Mutations at a nanobody interface with UPF0342 protein GM661_14025

The nanobody covers a largely helical surface of UPF0342 protein GM661_14025 from Halanaerobiaceae, where aromatic side chains lie among polar ones. All structures are computed, and each change in binding reflects a model's assessment of the interface rather than a measurement.

Target sequence: MAVYDLSHRLAKMLKKSDEYKAYLEARKQVMTDEKTKEMLLDFKKEQYKLQAKQFSGQEIDEDDKKRLTNLQEIVNLNNVIKKYMEAEYRVTILLNDVQEILFGDLEIGLPQDEEKHPTD

Starting nanobody: QVQLQESGGGLVQAGGSLRLSCAASGTIFSIKFGGWYRQAPGKEREFVATIISPDRINYADSVKGRFTISRDNAKNTVYLQMNSLKPEDTAVYYCAVVLRLGGGKIYWGQGTQVTVSS

Folding the sequences together gives this model.
């Protein structure tokens, strides 16, 4: 069985997975209501801004924390958004697990001097 | 395992230039955030530059106007162009990235030595 045939079958099975199906259904439910969609997008935007500040070594001030806390409370009260966040998390874990299975032990390229891939 | 492959370091005369590269391998996910930090002997690691998006780039005051960070999404690679190098730029430079769909984890390179002589 050739690598390409198995890769196509894997792609098909990912689309049929419970995780992916649940993600698509939860996404559909969010998209049904514009207010719900806007709330989720606002939460994602604030989350992104804080991650970027932390990555850039910038301080998270009290206004930043307050905004995120407020959005988190709103998200926690909305069952449609909660289901979406849970489904997104689960499908992300599936994708990361598949990536590790496919690439975790591959040795690609020429060994560089002292710059080998370390074992974690 | 995700690996960051740094290259482009070395010894250079003051006033010279170097271009650092950091390629992410072992992942199918693209770079979300890219950055460079550096650590001189006996000092704490310090921020140098980050690229959050094409429109959101940050530099430490000490390198503004001399260093330029960029990325090539097709090669999953972050670059640091270092011009007008000074002896105080001597340090081990570390690449840092956050990957899309990577849960926010920060991946670090092993570091590349940059030495600027007078």
């Amino acid at each position: 069985m050739a690598v390409y045939d198995l890769s196509h079958r894997l792609a098909k099975m990912l689309k049929k997975s419970d995780e992916y199906k649940a993600y698509l259904e939860a996404r559909k439910q969010v998209m049904t209501d514009e207010k719900t969609k806007e709330m989720l997008l606002d939460f994602k935007k604030e989350q992104y801004k804080l991650q970027a500040k932390q990555f850039s070594g910038q301080e998270i001030d009290e206004d930043d924390k307050k905004r995120l806390t407020n959005l988190q409370e709103i998200v926690n009260l909305n069952n449609v958004i909660k289901k979406y966040m849970e489904a997104e998390y689960r499908v992300t874990i599936l994708l990361n697990d598949v990536q590790e299975i496919l690439f975790g032990d591959l040795e690609i390229g020429l060994p560089q001097d002292e710059e080998k891939h370390p074992t974690d | 395992q995700v690996q960051l492959q740094e290259s482009g370091g070395g010894l250079v005369q003051a006033g010279g230039s170097l271009r650092l590269s950091c390629a992410a391998s072992g992942t199918i996910f693209s770079i979300k955030f890219g950055g460079w930090y550096r650590q001189a002997p006996g000092k704490e690691r310090e921020f140098v530059a980050t690229i959050i998006s094409p429109d959101r780039i940050n530099y430490a005051d000490s390198v503004k106007g001399r260093f330029t960070i960029s990325r090539d999404n097709a090669k999953n690679t972050v670059y640091l162009q270092m011009n007008s190098l000074k002896p105080e730029d001597t340090a081990v430079y570390y690449c840092a990235v956050v990957l899309r769909l990577g849960g926010g984890k920060i991946y670090w390179g092993q570091g590349t030595q940059v030495t600027v002589s007078s």

Numbering is sequential along each chain, not by an antibody convention. At the start, the binder's three CDR loops and nearby framework surround target Tyr48 to Ser56, while CDR1 also reaches Leu95 to Phe103. Each mutant is compared with the parent sequence, meaning the best design up to that point.

1. V98I: predicted binding holds steady versus the parent sequence. Binder Val98 in CDR3 rests against target Phe55. Isoleucine keeps that contact and reaches target Gln51 with its extra carbon, but the added reach brings no clear benefit, and the mutation is set aside.

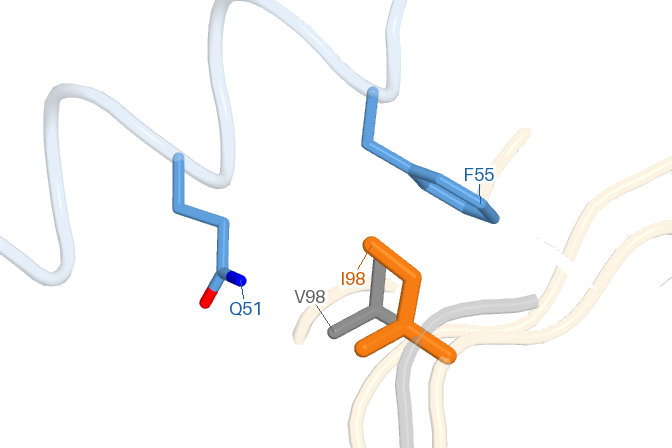
V98I beside target Gln51 and Phe55, with the old side chain in gray, the new one in orange and target residues in blue. These views use one predicted model apiece and draw its polar contacts as dashes; the text goes by what most predictions agree on, which may be fewer bonds.

2. The F33L+G34L mutant is compared with the parent sequence, and its predicted binding is worse. In CDR1, binder Phe33 lies against target Tyr48, Gln51, Ala52 and Phe55, while Gly34 only grazes Phe55. The mutant cannot be placed reliably on the target. Either the lost ring or the added bulk could be responsible, and the pair is dropped.

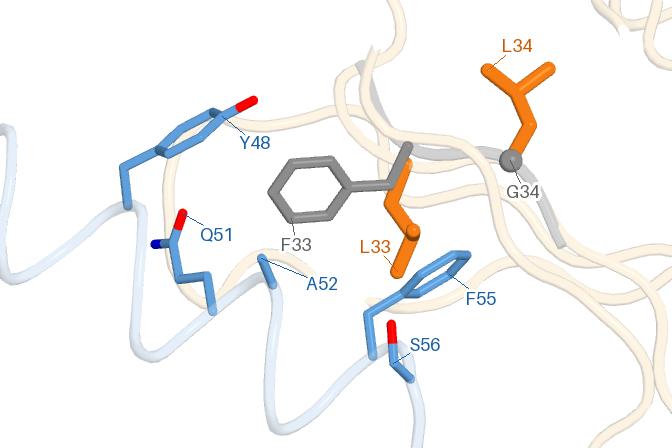
F33L+G34L laid onto the earlier pose, near target Tyr48, Gln51, Ala52, Phe55 and Ser56.

3. F33L alone appears to hurt predicted binding. The pose is again uncertain, so replacing binder Phe33 is damaging even with Gly34 intact. Leucine is hydrophobic but probably lacks the broad, flat face needed to span target Tyr48 and Phe55. Phe33 stays.

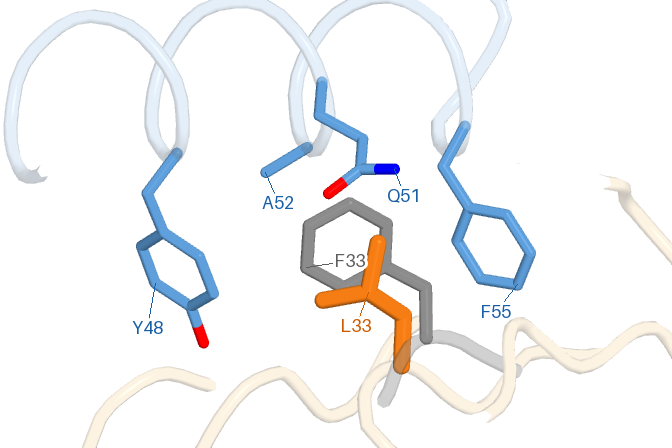
F33L among target Tyr48, Gln51, Ala52 and Phe55.

4. I52E: predicted binding deteriorates. Binder Ile52 in CDR2 contacts target Tyr48 and Ala52, and its backbone forms a hydrogen bond with Tyr48. Glutamate yields no dependable pose and is rejected. A plausible cause is the cost of stripping water from a charged group beside a mostly nonpolar patch.

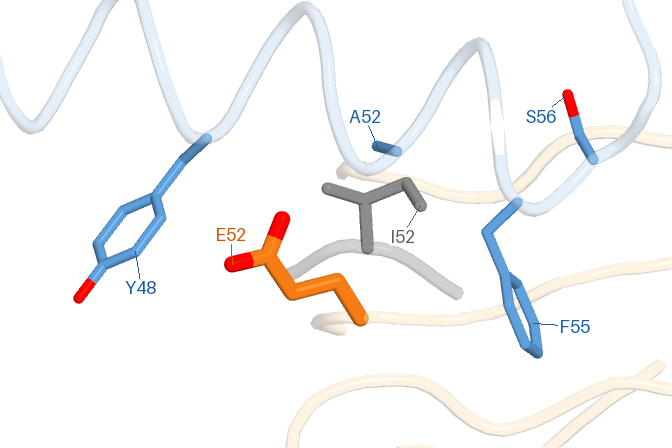
I52E near target Tyr48, Ala52, Phe55 and Ser56.

5. Set against the parent sequence, the T50W mutant is predicted to bind less well. Binder Thr50 in CDR2 touches target Phe55 and Ser56 and hydrogen-bonds to the serine. With tryptophan, the model settles on no clear arrangement. The large ring probably cannot fit where the small hydroxyl-bearing side chain sits, and Thr50 is retained.

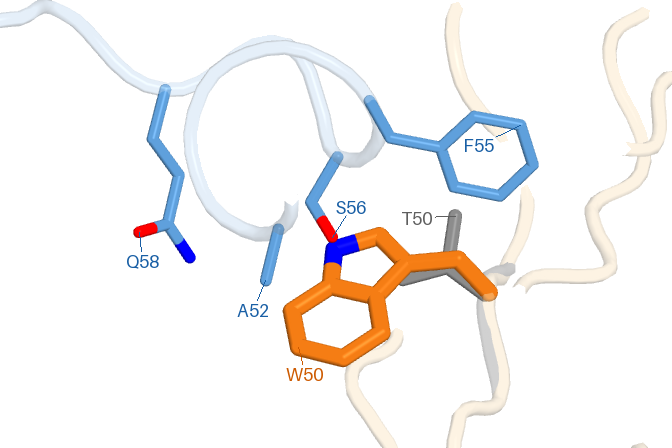
T50W laid onto the earlier pose, near target Ala52, Phe55, Ser56 and Gln58.

6. F29R seems to weaken binding in the prediction. Binder Phe29 in CDR1 lies across target Leu95, Asn96 and Gln99. Arginine could in principle hydrogen-bond to the two amides, but the mutant has no reliable placement and is discarded. The site may depend more on a nonpolar ring covering the helix.

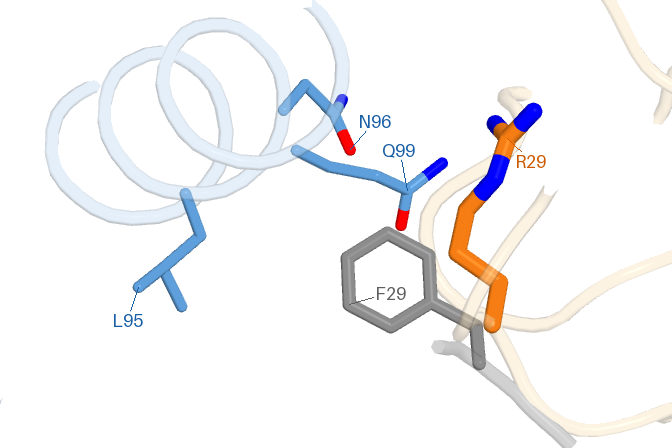
F29R facing target Leu95, Asn96 and Gln99.

7. G26L: predicted binding improves over the parent sequence. Binder Gly26 in CDR1 makes only glancing contact with target Gln99 and Phe103. Leucine settles against target Phe103 and Ile108, probably burying nonpolar surface that glycine leaves exposed. Elsewhere, binder framework Tyr94 gains a contact with target Pro118. G26L is carried forward.

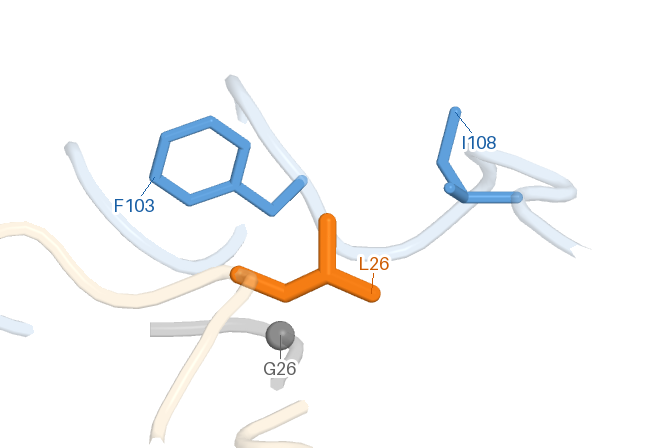
G26L beside target Phe103 and Ile108.

8. The I52S mutant is judged equivalent to the parent sequence in predicted binding. Serine keeps contact with target Tyr48 but loses the Ala52 contact and the backbone hydrogen bond. Because this small polar residue is tolerated, the earlier glutamate result more likely reflects charge or length than the loss of isoleucine. Binder Ile52 stays.

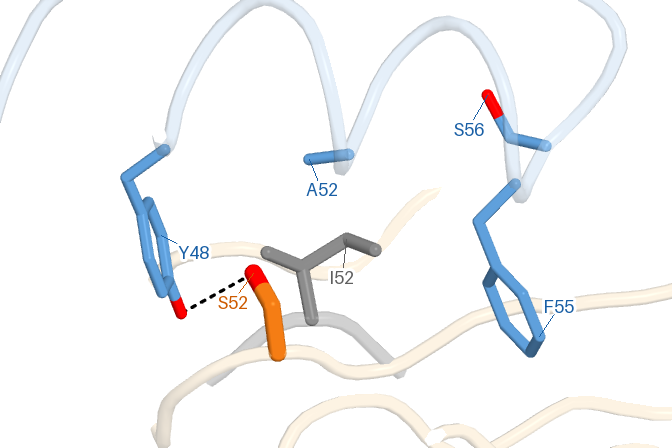
I52S near target Tyr48, Ala52, Phe55 and Ser56.

9. L26W+A96M appears to hurt predicted binding severely. Binder Leu26 contacts target Phe103 and Ile108, and binder Ala96, at the base of CDR3, contacts target Phe55. Enlarging both leaves the pose unresolved. Crowding at either site is plausible, but neither mutation is tested alone, and both are dropped.

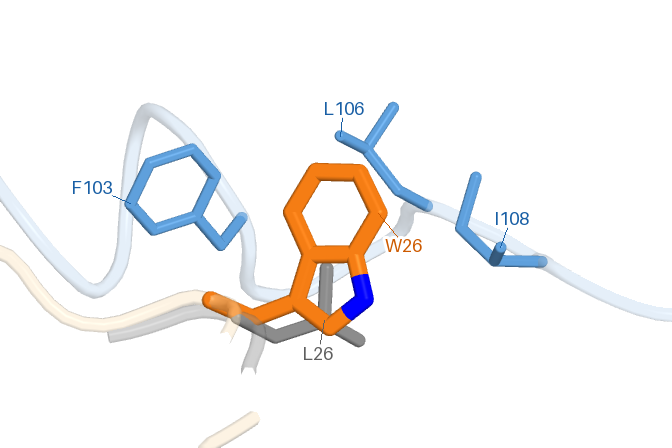
L26W near target Phe103, Leu106 and Ile108.

10. I106V: predicted binding is essentially unchanged. Binder residue 106 in CDR3 touches target Phe55 as either isoleucine or valine, so the extra carbon seems dispensable. The contact between binder Tyr94 and target Pro118 disappears with no evident cost, which suggests that it contributes little. The parent sequence is kept.

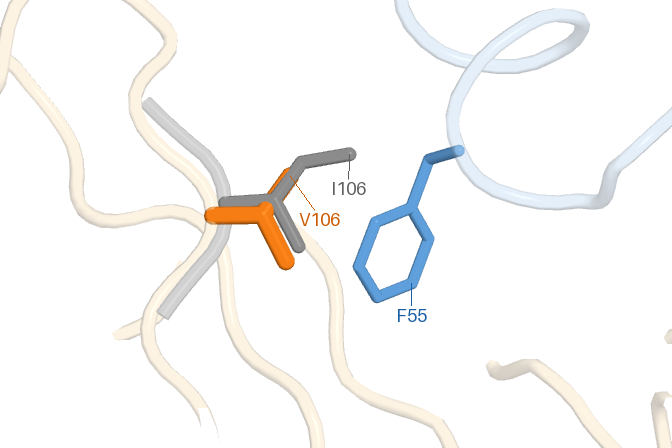
I106V beside target Phe55.

11. The F33Y mutant falls below the parent sequence in predicted binding. Tyrosine retains the contacts with target Gln51, Ala52 and Phe55 and adds hydrogen bonds to Gln51 and the Tyr48 backbone. However, the ring no longer lies against Tyr48, and binder Ile52 loses both its contact and its backbone hydrogen bond with that residue. The new bonds apparently do not repay this disruption, so Phe33 remains.

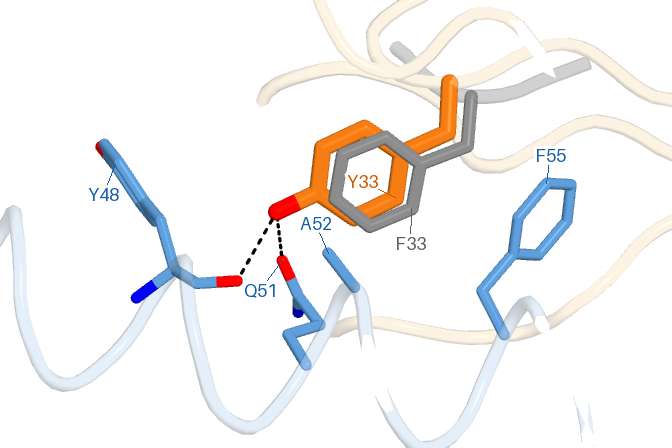
F33Y among target Tyr48, Gln51, Ala52 and Phe55.

12. T50I seems to reduce predicted binding. Isoleucine still touches target Phe55 but gives up the contact and hydrogen bond with target Ser56, while binder Ile28 gains a contact with target Leu95. Together with T50W, this suggests that the site prefers a small side chain with a hydroxyl. Thr50 is kept.

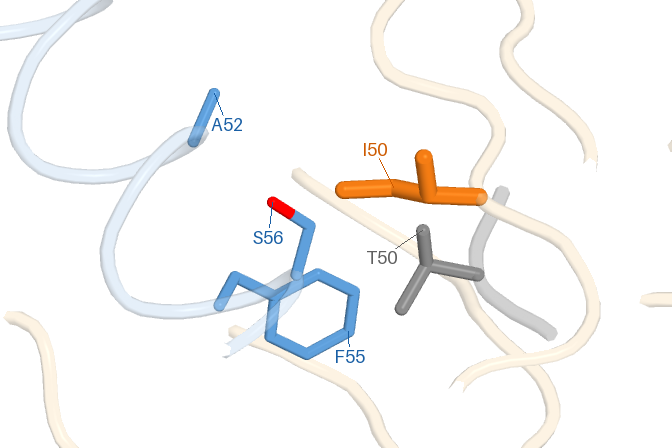
T50I near target Ala52, Phe55 and Ser56.

13. G103L: predicted binding strengthens. Binder Gly103 in CDR3 has no persistent contact with the target, whereas leucine meets target Tyr89, Thr92, Ile93 and Asn96. As with G26L, a nonpolar side chain probably covers surface that was previously unused. Binder Asn58 in CDR2 also recovers a hydrogen bond to target Ser56 seen in the starting design. G103L joins the parent sequence.

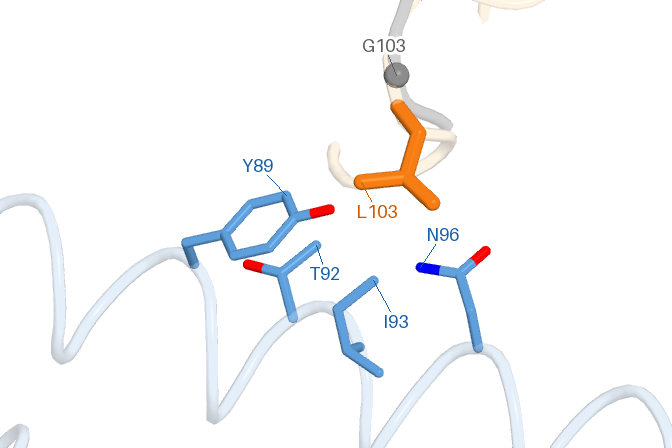
G103L facing target Tyr89, Thr92, Ile93 and Asn96.

14. The V98I+I106T mutant is weighed against the parent sequence, and its predicted binding is better. Binder Ile98 adds target Gln51 to its Phe55 contact, and the smaller, more polar Thr106 still touches Phe55. V98I alone was neutral in an earlier background, and I106T is never tested alone. The two may fit around the ring better together, but the contacts do not establish this. Both are carried forward.

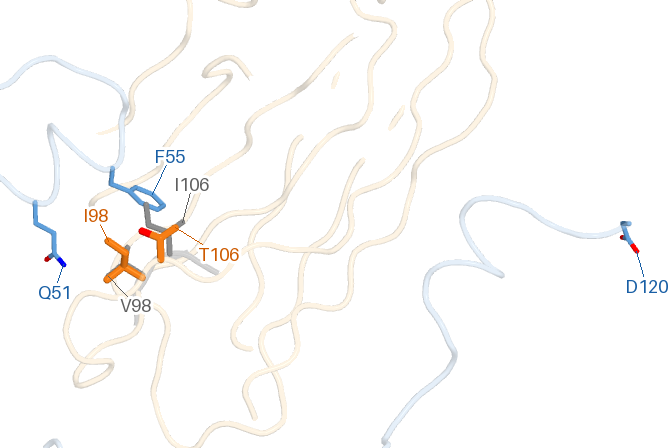
V98I+I106T with target Gln51, Phe55 and Asp120.

15. T27L+S53G appears to weaken predicted binding greatly. Binder Thr27 in CDR1 hydrogen-bonds to target Gln99, which leucine merely brushes. Residue 53 in CDR2 only grazes target Tyr48, before and after. Binder Gln1 and Val2 gain backbone hydrogen bonds to target Glu100, and Val2 meets target Phe103, but the bond from binder Asn58 to target Ser56 breaks. The lost hydrogen bonds or a more flexible CDR2 could explain the decline. The two mutations cannot be separated, and neither is kept.

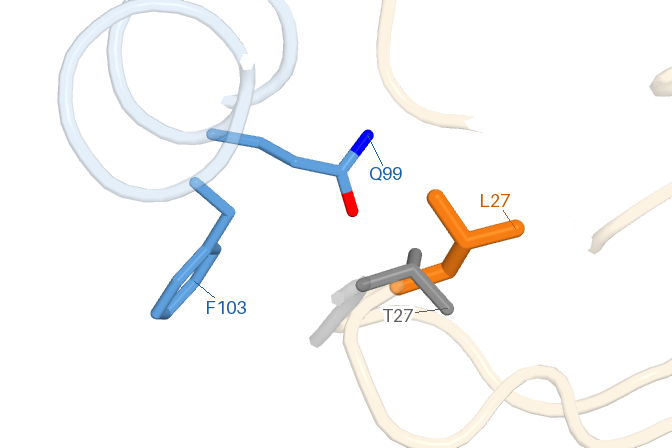
T27L near target Gln99 and Phe103.

16. L103M: predicted binding stays level with the parent sequence. Methionine preserves the contacts with target Tyr89, Thr92 and Ile93 and loses the one with Asn96. A flexible nonpolar chain of similar size seems to serve about equally well, and binder Leu103 stays.

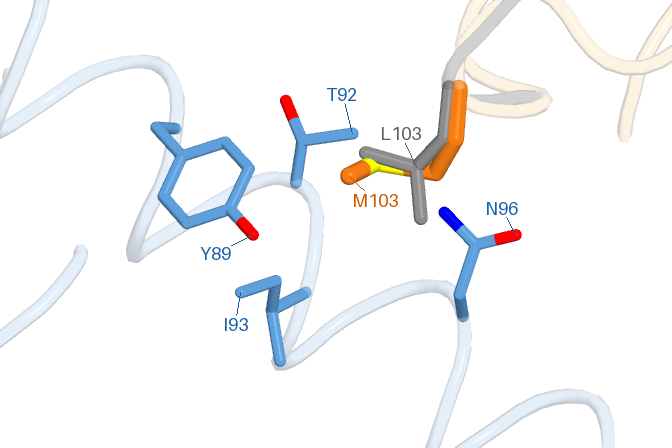
L103M facing target Tyr89, Thr92, Ile93 and Asn96.

17. The L26I+L103Y mutant is rated below the parent sequence for predicted binding. Binder Leu26 by now contacts only target Ile108, while isoleucine reaches target Phe103 as well. Tyrosine at binder position 103 meets the same target residues as leucine: Tyr89, Thr92, Ile93 and Asn96. The contacts therefore do not explain the decline, which could come from either mutation. Both leucines are retained.

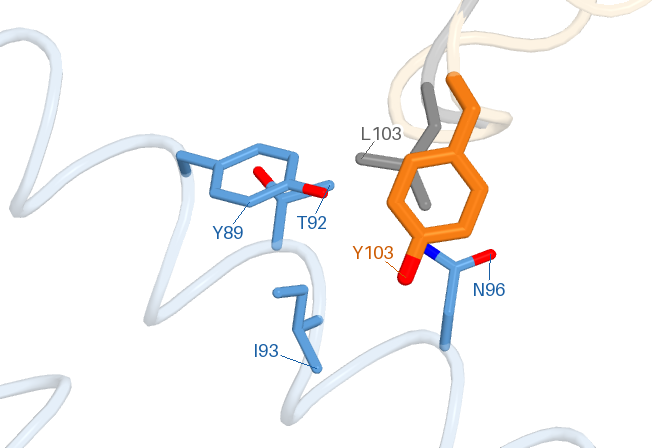
L103Y facing target Tyr89, Thr92, Ile93 and Asn96.

18. S53Y seems to hurt predicted binding. Binder Ser53 hardly reaches target Tyr48. With tyrosine, the backbone at this position hydrogen-bonds to Tyr48, but binder Asn58 loses its bond to target Ser56. The bulky ring may shift CDR2, trading one interaction for another, and the mutation is not adopted.

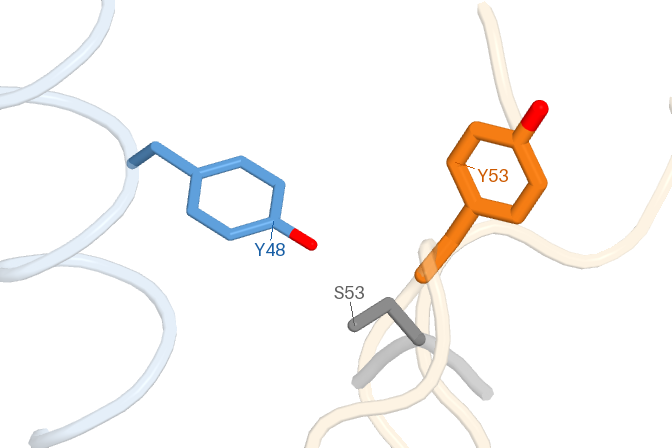
S53Y near target Tyr48, with the old binder laid onto the new pose.

The best design overall is mutant 14, which carries G26L+V98I+G103L+I106T. It is predicted to bind far better than the starting nanobody, although confidence in its modelled interface is only moderate.

Final nanobody: QVQLQESGGGLVQAGGSLRLSCAASLTIFSIKFGGWYRQAPGKEREFVATIISPDRINYADSVKGRFTISRDNAKNTVYLQMNSLKPEDTAVYYCAVILRLGLGKTYWGQGTQVTVSS

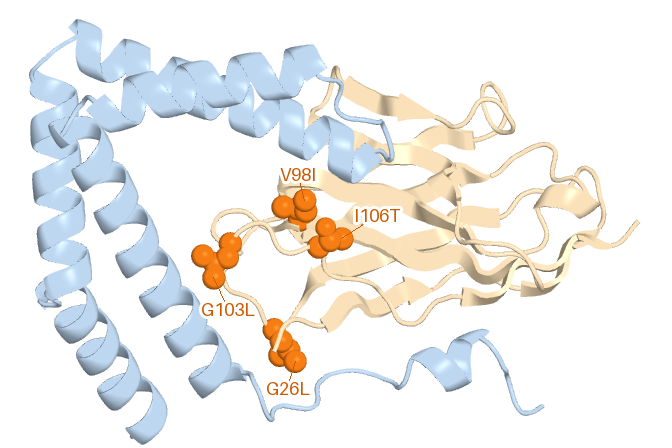
The final complex, with the target in pale blue, the binder in pale orange and the side chains that differ from the start as orange spheres.

The predictions favor a binder that closely surrounds target Phe55 and its neighbors. Binder Phe33 spans target Tyr48 to Phe55 better than leucine or tyrosine, and Thr50 supplies a compact hydrogen-bonding partner for target Ser56. Ala96 and the Ile98 and Thr106 pair complete the contacts around the ring, while Tyr37 and Asn58 add hydrogen bonds nearby. On the other helical patch, the predictions favor Phe29 over arginine against target Leu95, Asn96 and Gln99, and the best design retains hydrogen bonds from Thr27 and the Ile28 backbone to Gln99.

At the edges, the predictions favor medium-sized nonpolar side chains in place of glycine: leucine at binder position 26, toward target Ile108, and leucine or methionine at 103, over target Tyr89, Thr92 and Ile93. They argue against glutamate at binder position 52, larger hydrophobic residues at 50 and tyrosine at 53. New hydrogen bonds that displace established contacts are also best avoided, since extra contacts alone do not ensure better predicted binding.